User: An isoleucine on a helix, next to a glutamate, marks this site on a pyridoxamine 5'-phosphate oxidase N-terminal domain-containing protein from Oceanospirillum. How does this nanobody meet it?

Target: MSLSLSEVQIEQQAFRAQCQSLVLSTLNEHQCPETSYAPFVTDDAGNHYIFVSELAAHTRHLLANQKVSWMLIADEQDTRQIFARRRFTCLGRAEVISRDAPEYSPRLEQMQAQFGEIIDLLKSLNDFYLIKLCPTQATYVRGFGQAYRLTGEGLNDIEHLQRS

Starting nanobody: QVQLVETGGGLVQAGGSLRLSCATSGFTVSTNPTGWYRQAPGKERELVASILNTGFTQYADSVKGRFTISRDNAKNTISLEMNSLKPDDTAVYYCNILRLGRDAEWNWGQGTQVTVSS

Modelled complex:
Amino acid sequence: MSLSLSEVQIEQQAFRAQCQSLVLSTLNEHQCPETSYAPFVTDDAGNHYIFVSELAAHTRHLLANQKVSWMLIADEQDTRQIFARRRFTCLGRAEVISRDAPEYSPRLEQMQAQFGEIIDLLKSLNDFYLIKLCPTQATYVRGFGQAYRLTGEGLNDIEHLQRS
Amino acid sequence: QVQLVETGGGLVQAGGSLRLSCATSGFTVSTNPTGWYRQAPGKERELVASILNTGFTQYADSVKGRFTISRDNAKNTISLEMNSLKPDDTAVYYCNILRLGRDAEWNWGQGTQVTVSS
């Protein structure tokens, strides 16, 4: 029994809410992609926030070039068919959130609640940046032949990706 | 074993109100996405309202401002308060709990009929 598009929307939102970290793809100074990792939290609109040190290459990449892709993916041991591993992949742009922005402190409080007192230490360091990953499109895979494209504001537009 | 039982449906005049309740057993409503869906004759089942595992609520445009979804973690129940009912709200209403683990388990109740007369 196939799910309706509205049901798939609920499922992908629930999947993203279960994840605590993402695989990140950034462009280095030579325009080559590099893969990395960061823990994250989300807002109600589905944006992902990471809190990353300038010592990490991905931070310097995102400060220089806002183009970014990232993926939330299920554990392999939670996957029945490895070719159809549940995942949510985004294309979008990075936005550095100023320490003076109204959303800065609430996001860090959210991170502290989720990840613990380590966040108190990290936020006292001058080389950490709160970066908002703003998706312009995403793909949700839930099974074989079960891929969906999400677009539009808040990723509210959803369609099943089918062979034509 | 997971069971969902909807109650509170019935016949009501346009402009009236109903409160649907869903008793759940076999898992916890506070940690799983829950929702109310409806299906009118000849139509596909559509989302009416949902609560995500984060607590975020969503509503279909056709019911915004008129319907309210809630959950009671102590009683392990999900409710839908329906006000200003219209004939177009006539449908079988289903509650749902999504358990997302190795598989996506979409757990449905048997449904309760809501009929809104003009």
């Amino acid at each position: 029994m196939s799910l309706s598009l509205s049901e798939v929307q609920i499922e992908q939102q629930a999947f993203r809410a279960q994840c605590q970290s993402l695989v990140l793809s950034t462009l280095n100074e030579h325009q080559c992609p590099e893969t990395s990792y960061a823990p994250f939290v989300t807002d109600d609109a589905g944006n992902h926030y990471i809190f990353v040190s300038e010592l990490a290459a991905h931070t310097r990449h995102l400060l220089a070039n806002q183009k970014v892709s990232w993926m939330l993916i299920a554990d392999e041991q939670d996957t029945r068919q490895i070719f159809a591993r549940r995942r949510f992949t985004c294309l979008g742009r990075a936005e550095v959130i100023s320490r003076d922005a109204p959303e800065y402190s609430p996001r860090l409080e959210q991170m502290q609640a989720q990840f613990g007192e380590i966040i108190d230490l990290l936020k006292s360091l001058n080389d950490f940046y709160l970066i908002k990953l703003c998706p312009t499109q995403a793909t949700y895979v839930r099974g074989f032949g079960q891929a969906y494209r999400l677009t539009g504001e808040g990723l509210n537009d959803i369609e099943h990706l089918q062979r034509s | 074993q997971v069971q969902l039982v909807e109650t509170g449906g019935g016949l009501v005049q346009a402009g009236g109100s109903l409160r649907l309740s869903c008793a759940t057993s076999g898992f916890t409503v506070s940690t799983n996405p829950t929702g109310w869906y409806r299906q009118a004759p000849g139509k596909e089942r559509e989302l009416v309202a949902s609560i995500l595992n984060t607590g975020f609520t969503q509503y279909a445009d056709s019911v915004k401002g008129r319907f309210t979804i809630s959950r009671d973690n102590a009683k392990n129940t999900i409710s839908l308060e329906m006000n200003s009912l219209k004939p177009d709200d006539t449908a079988v209403y289903y509650c749902n709990i999504l358990r997302l683990g190795r598989d996506a388990e979409w757990n449905w109740g048997q449904g309760t009929q809501v009929t809104v007369s003009s």

Model: All structures and binding effects here are computed, and none has been measured. Numbering runs sequentially along each chain. The isoleucine is target I10, covered by binder L47 and W106, and W106 also hydrogen-bonds to the neighboring target E11. Binder R45 and D103 form salt bridges with target E7 and R80, respectively. Each trial alters the template, meaning the best design so far.

User: What does D103→I do in CDR3?

Model: Predicted affinity falls. The aspartate pairs with target R80, whereas isoleucine only grazes R80 and R86. An uncharged side chain probably suits these arginines poorly, and the template keeps D103.

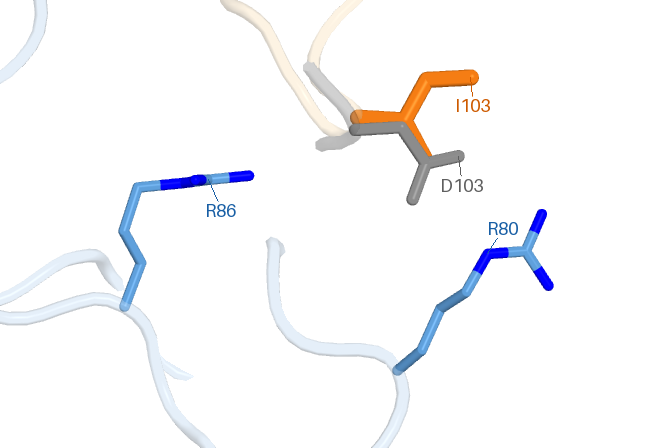
D103→I beside target R80 and R86, with the old side chain gray, the new one orange and target residues blue. Only one of the repeated predictions is pictured each time, with dashes for its possible hydrogen bonds; the text counts only contacts that most of the models share.

User: And N53→S in CDR2 with D103→L?

Model: Predicted binding is greatly reduced. No reliable pose emerges, so there are no new contacts to read. Binder N53 only brushes target A14, A17 and Q18, and leucine cannot replace the salt bridge to R80. That loss may contribute, but this trial doesn't separate the changes. Neither is kept.

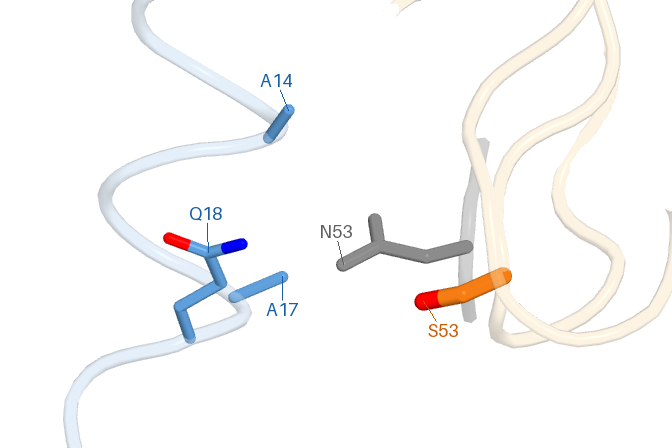
N53→S laid onto the earlier pose, near target A14, A17 and Q18.

User: What about T34→V in CDR1 with L100→F in CDR3?

Model: The pair is computed to be favorable and enters the template. Phenylalanine keeps leucine's contacts with target A14, F15, Q18 and R86 and adds E11, although a backbone hydrogen bond to Q18 disappears and binder F56 leaves target D44. The ring plausibly fills this patch better. Position 34 has no lasting target contact either way, but could contribute indirectly.

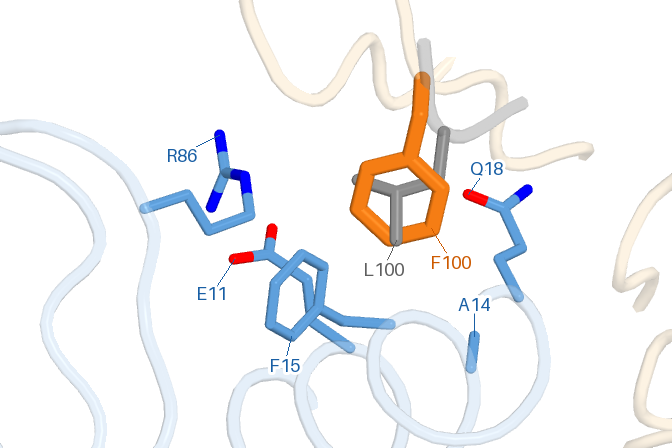
L100→F among target E11, A14, F15, Q18 and R86.

User: How does L52→F fare in CDR2?

Model: This is expected to be a weaker binder, so the template stands. Leucine rests on target Q13, and the ring extends to I10 and A14. Binder F56 regains target D44, while framework Y37 loses target E7. The broader contact doesn't explain the decline, though the binder may shift to accommodate the ring.

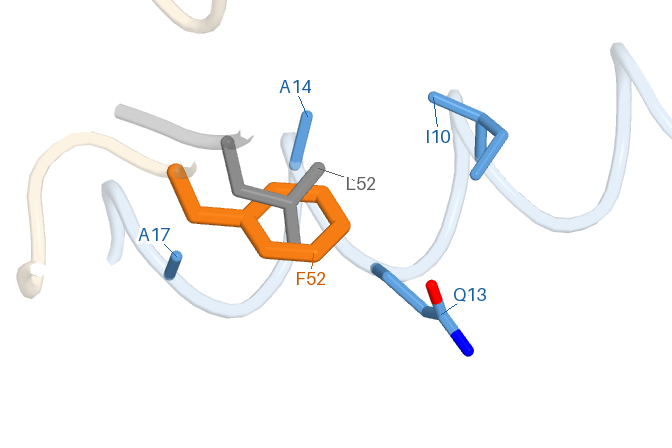
L52→F with target I10, Q13, A14 and A17.

User: What follows from N53→A with W106→F in CDR3?

Model: Predicted affinity falls sharply, and both are dropped. In the template, W106 lies against target L3, E7, I10 and E11. Phenylalanine is smaller and lacks the ring NH that can donate a hydrogen bond to E11. That is a plausible cause, but the variant has no trustworthy pose and the alanine may share the blame.

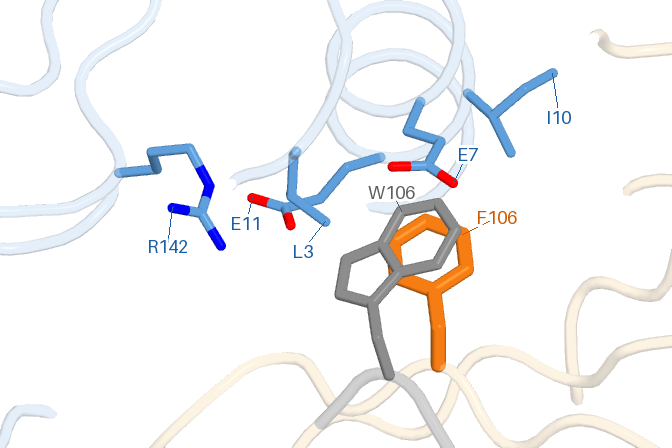
W106→F with target L3, E7, I10, E11 and R142.

User: Suppose P33→S in CDR1 accompanies L52→F?

Model: Predicted binding is improved, and both join the template. Serine touches target A14 as proline does, and F52 again spans I10, Q13 and A14. Binder N53 and T54 now reach target A17 and F56 reaches T42, although Y37 loses E7. Since F52 alone is unfavorable, replacing the rigid proline may let the loops settle around the ring.

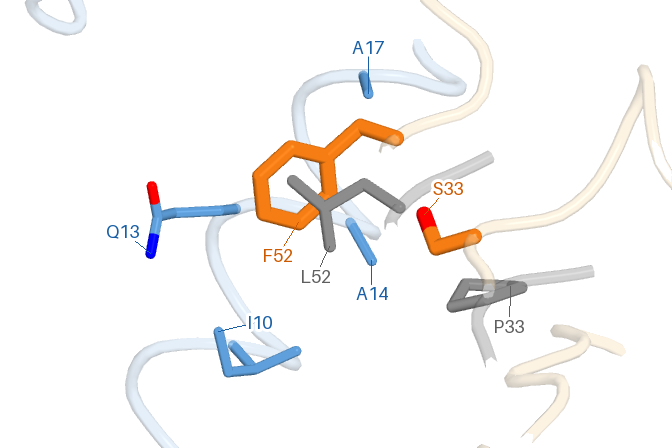
L52→F and P33→S near target I10, Q13, A14 and A17.

User: What happens with A104→L in CDR3?

Model: It is predicted to be very harmful, so alanine stays. Alanine sits against target E11, and leucine also reaches R86, but binder F100 loses both. Leucine seems to crowd the ring out. New bonds from binder N53 to the target A17 backbone and from D103 to R86 don't make up for it.

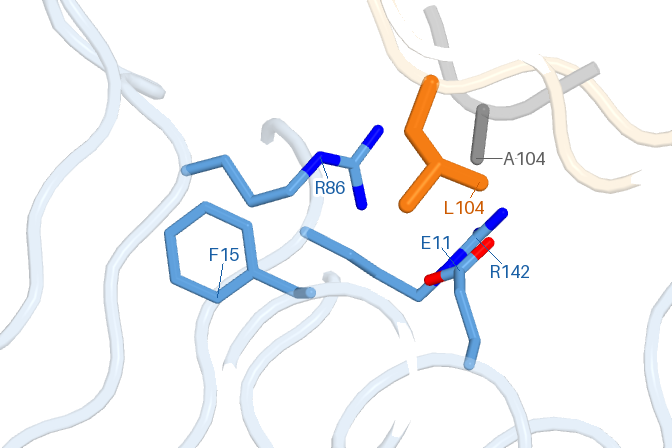
A104→L beside target E11, F15, R86 and R142.

User: And F100→W?

Model: Predicted binding is reduced, and F100 remains. Tryptophan meets the same target residues, while binder R102 gains a hydrogen bond to the target Q77 backbone and D103 a salt bridge to R86. However, binder S33 loses target A14 and F56 loses T42, so the larger ring may nudge the other loops away.

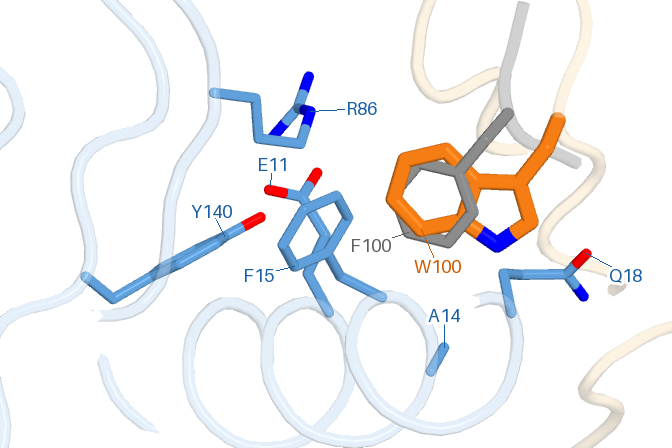
F100→W among target E11, A14, F15, Q18, R86 and Y140.

User: What does F56→L do in CDR2?

Model: Predicted binding is essentially unchanged, and the template keeps F56. The ring lies across target T42, D43 and D44, whereas leucine touches only D44, and binder S33 loses target A14. The ring's extra reach apparently adds little.

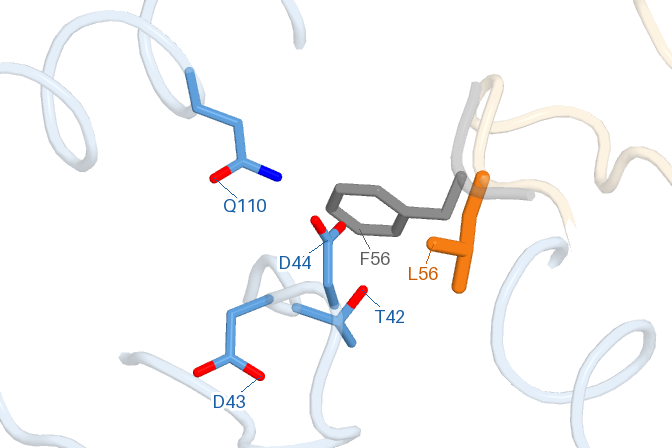
F56→L near target T42, D43, D44 and Q110.

User: How about F52→Y together with F56→L?

Model: This is expected to be a much weaker binder and is set aside. Tyrosine hydrogen-bonds to target Q13 and touches A14 and A17, but gives up I10, while L56 scarcely reaches T42 and D44. Binder Y37 gains target I10, but S33 loses A14 and N53 loses A17. F56→L alone is predicted to be harmless, which implicates the tyrosine or the combination. Perhaps the hydroxyl draws the ring off the isoleucine.

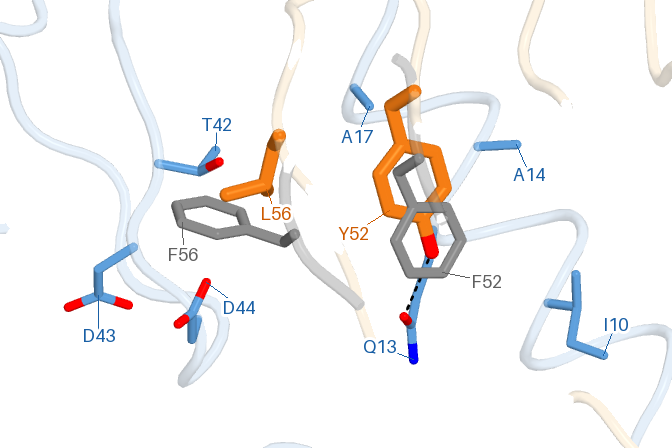
F52→Y and F56→L with target I10, Q13, A14, A17 and T42 to D44.

User: And N53→Y with F56→Y?

Model: The pair is computed to be strongly unfavorable, leaving the template as it is. Position 53 moves from target A17 to Q18. Y56 hydrogen-bonds to the target D44 backbone but leaves T42 and D43, and binder S33 loses target A14. Bulk at 53 may be the problem, though neither change is isolated.

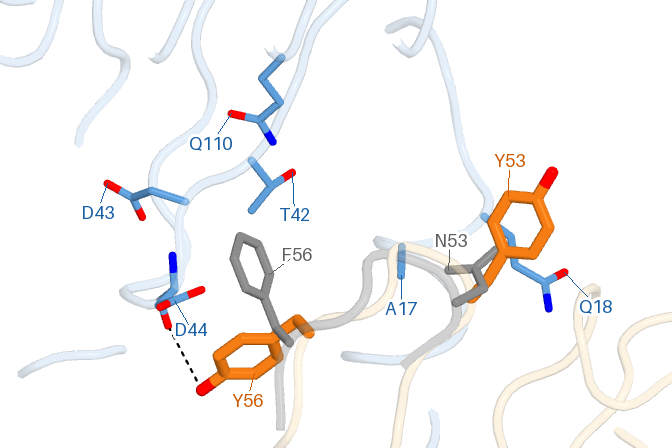
N53→Y and F56→Y with target A17, Q18, T42 to D44 and Q110.

User: What does N53→S do by itself?

Model: Predicted affinity rises, and S53 enters the template. Asparagine simply leans on target A17, whereas serine hydrogen-bonds to its backbone, a job that suits a short hydroxyl side chain. This points to D103→L as the trouble in the earlier pairing, although the template differs.

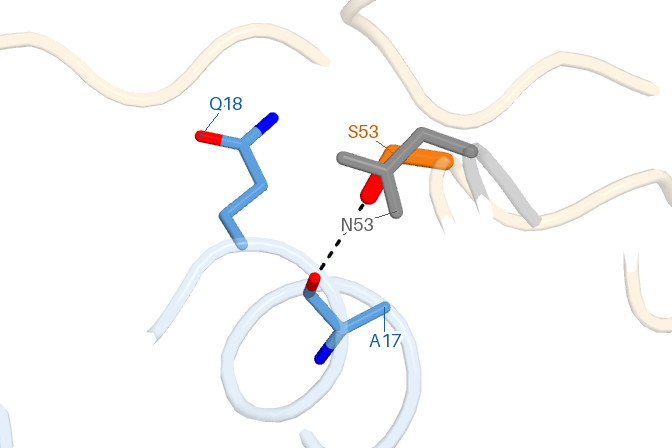
N53→S beside target A17 and Q18.

User: What about S50→Y in CDR2?

Model: It is predicted to be helpful and is carried forward. Serine hardly reaches target I10, while tyrosine lies against it, probably burying more of that hydrophobic side chain.

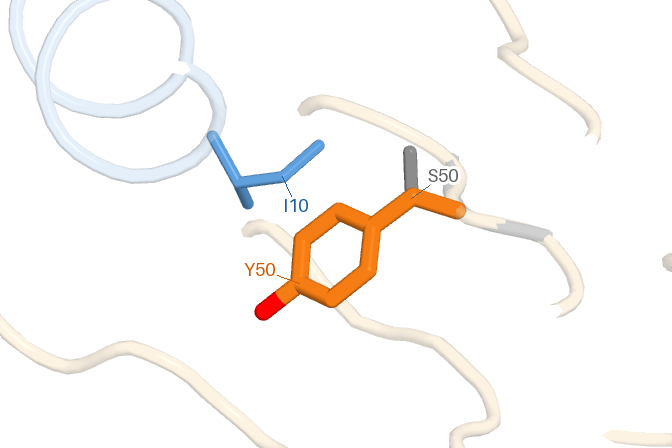
S50→Y beside target I10.

User: How does F52→L fare on this template?

Model: Predicted affinity falls, so phenylalanine stays. Leucine holds target Q13 and A14 but loses I10. With serine at 33, the ring's reach to the isoleucine seems worthwhile even when binder Y50 also touches it.

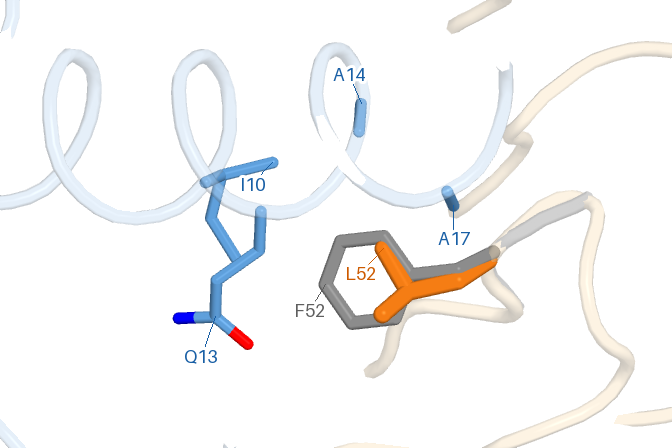
F52→L with target I10, Q13, A14 and A17.

User: And L98→G with G101→N in CDR3?

Model: Predicted binding is severely reduced, and neither is kept. In the template, L98 only skims target I10, E11 and A14, and G101 skims D78. The variant has no dependable pose, so contacts don't explain the loss. Adding one glycine and removing another could disturb the loop's shape.

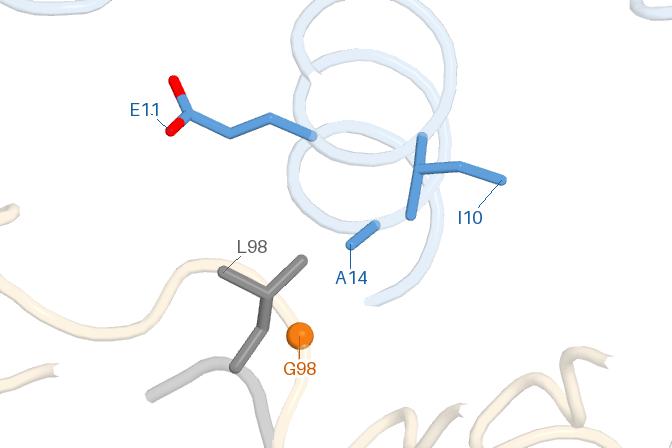
L98→G laid onto the earlier pose, near target I10, E11 and A14.

User: Which design comes out best overall?

Model: The one carrying P33→S, T34→V, S50→Y, L52→F, N53→S and L100→F. It is expected to be a much stronger binder than the start, and its interface is modeled with confidence.

Final nanobody: QVQLVETGGGLVQAGGSLRLSCATSGFTVSTNSVGWYRQAPGKERELVAYIFSTGFTQYADSVKGRFTISRDNAKNTISLEMNSLKPDDTAVYYCNILRFGRDAEWNWGQGTQVTVSS

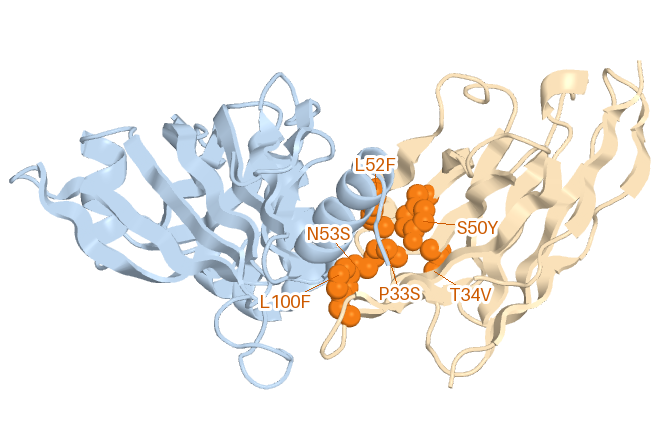
The whole final complex, with the target pale blue, the binder pale orange and side chains that differ from the start as orange spheres.

User: What does this target want from a binder?

Model: The predictions favor aromatic side chains along its helix: binder Y50, F52 and W106 around target I10, and F100 across E11, A14, F15 and Q18. F52 helps with serine at 33, but not with proline. They also favor retaining polar partners around this core, with binder R45 facing target E7, D103 facing R80, Q58 bonding to Q13 and a small S53 bonding to the A17 backbone. Position 56 tolerates leucine as a single change.

They disfavor a hydrophobic residue at 103, leucine in place of the small A104, and tryptophan at 100. Tyrosine at 52 or 53, a smaller ring at 106 and moving CDR3's glycine also look risky, though that evidence comes only from paired changes.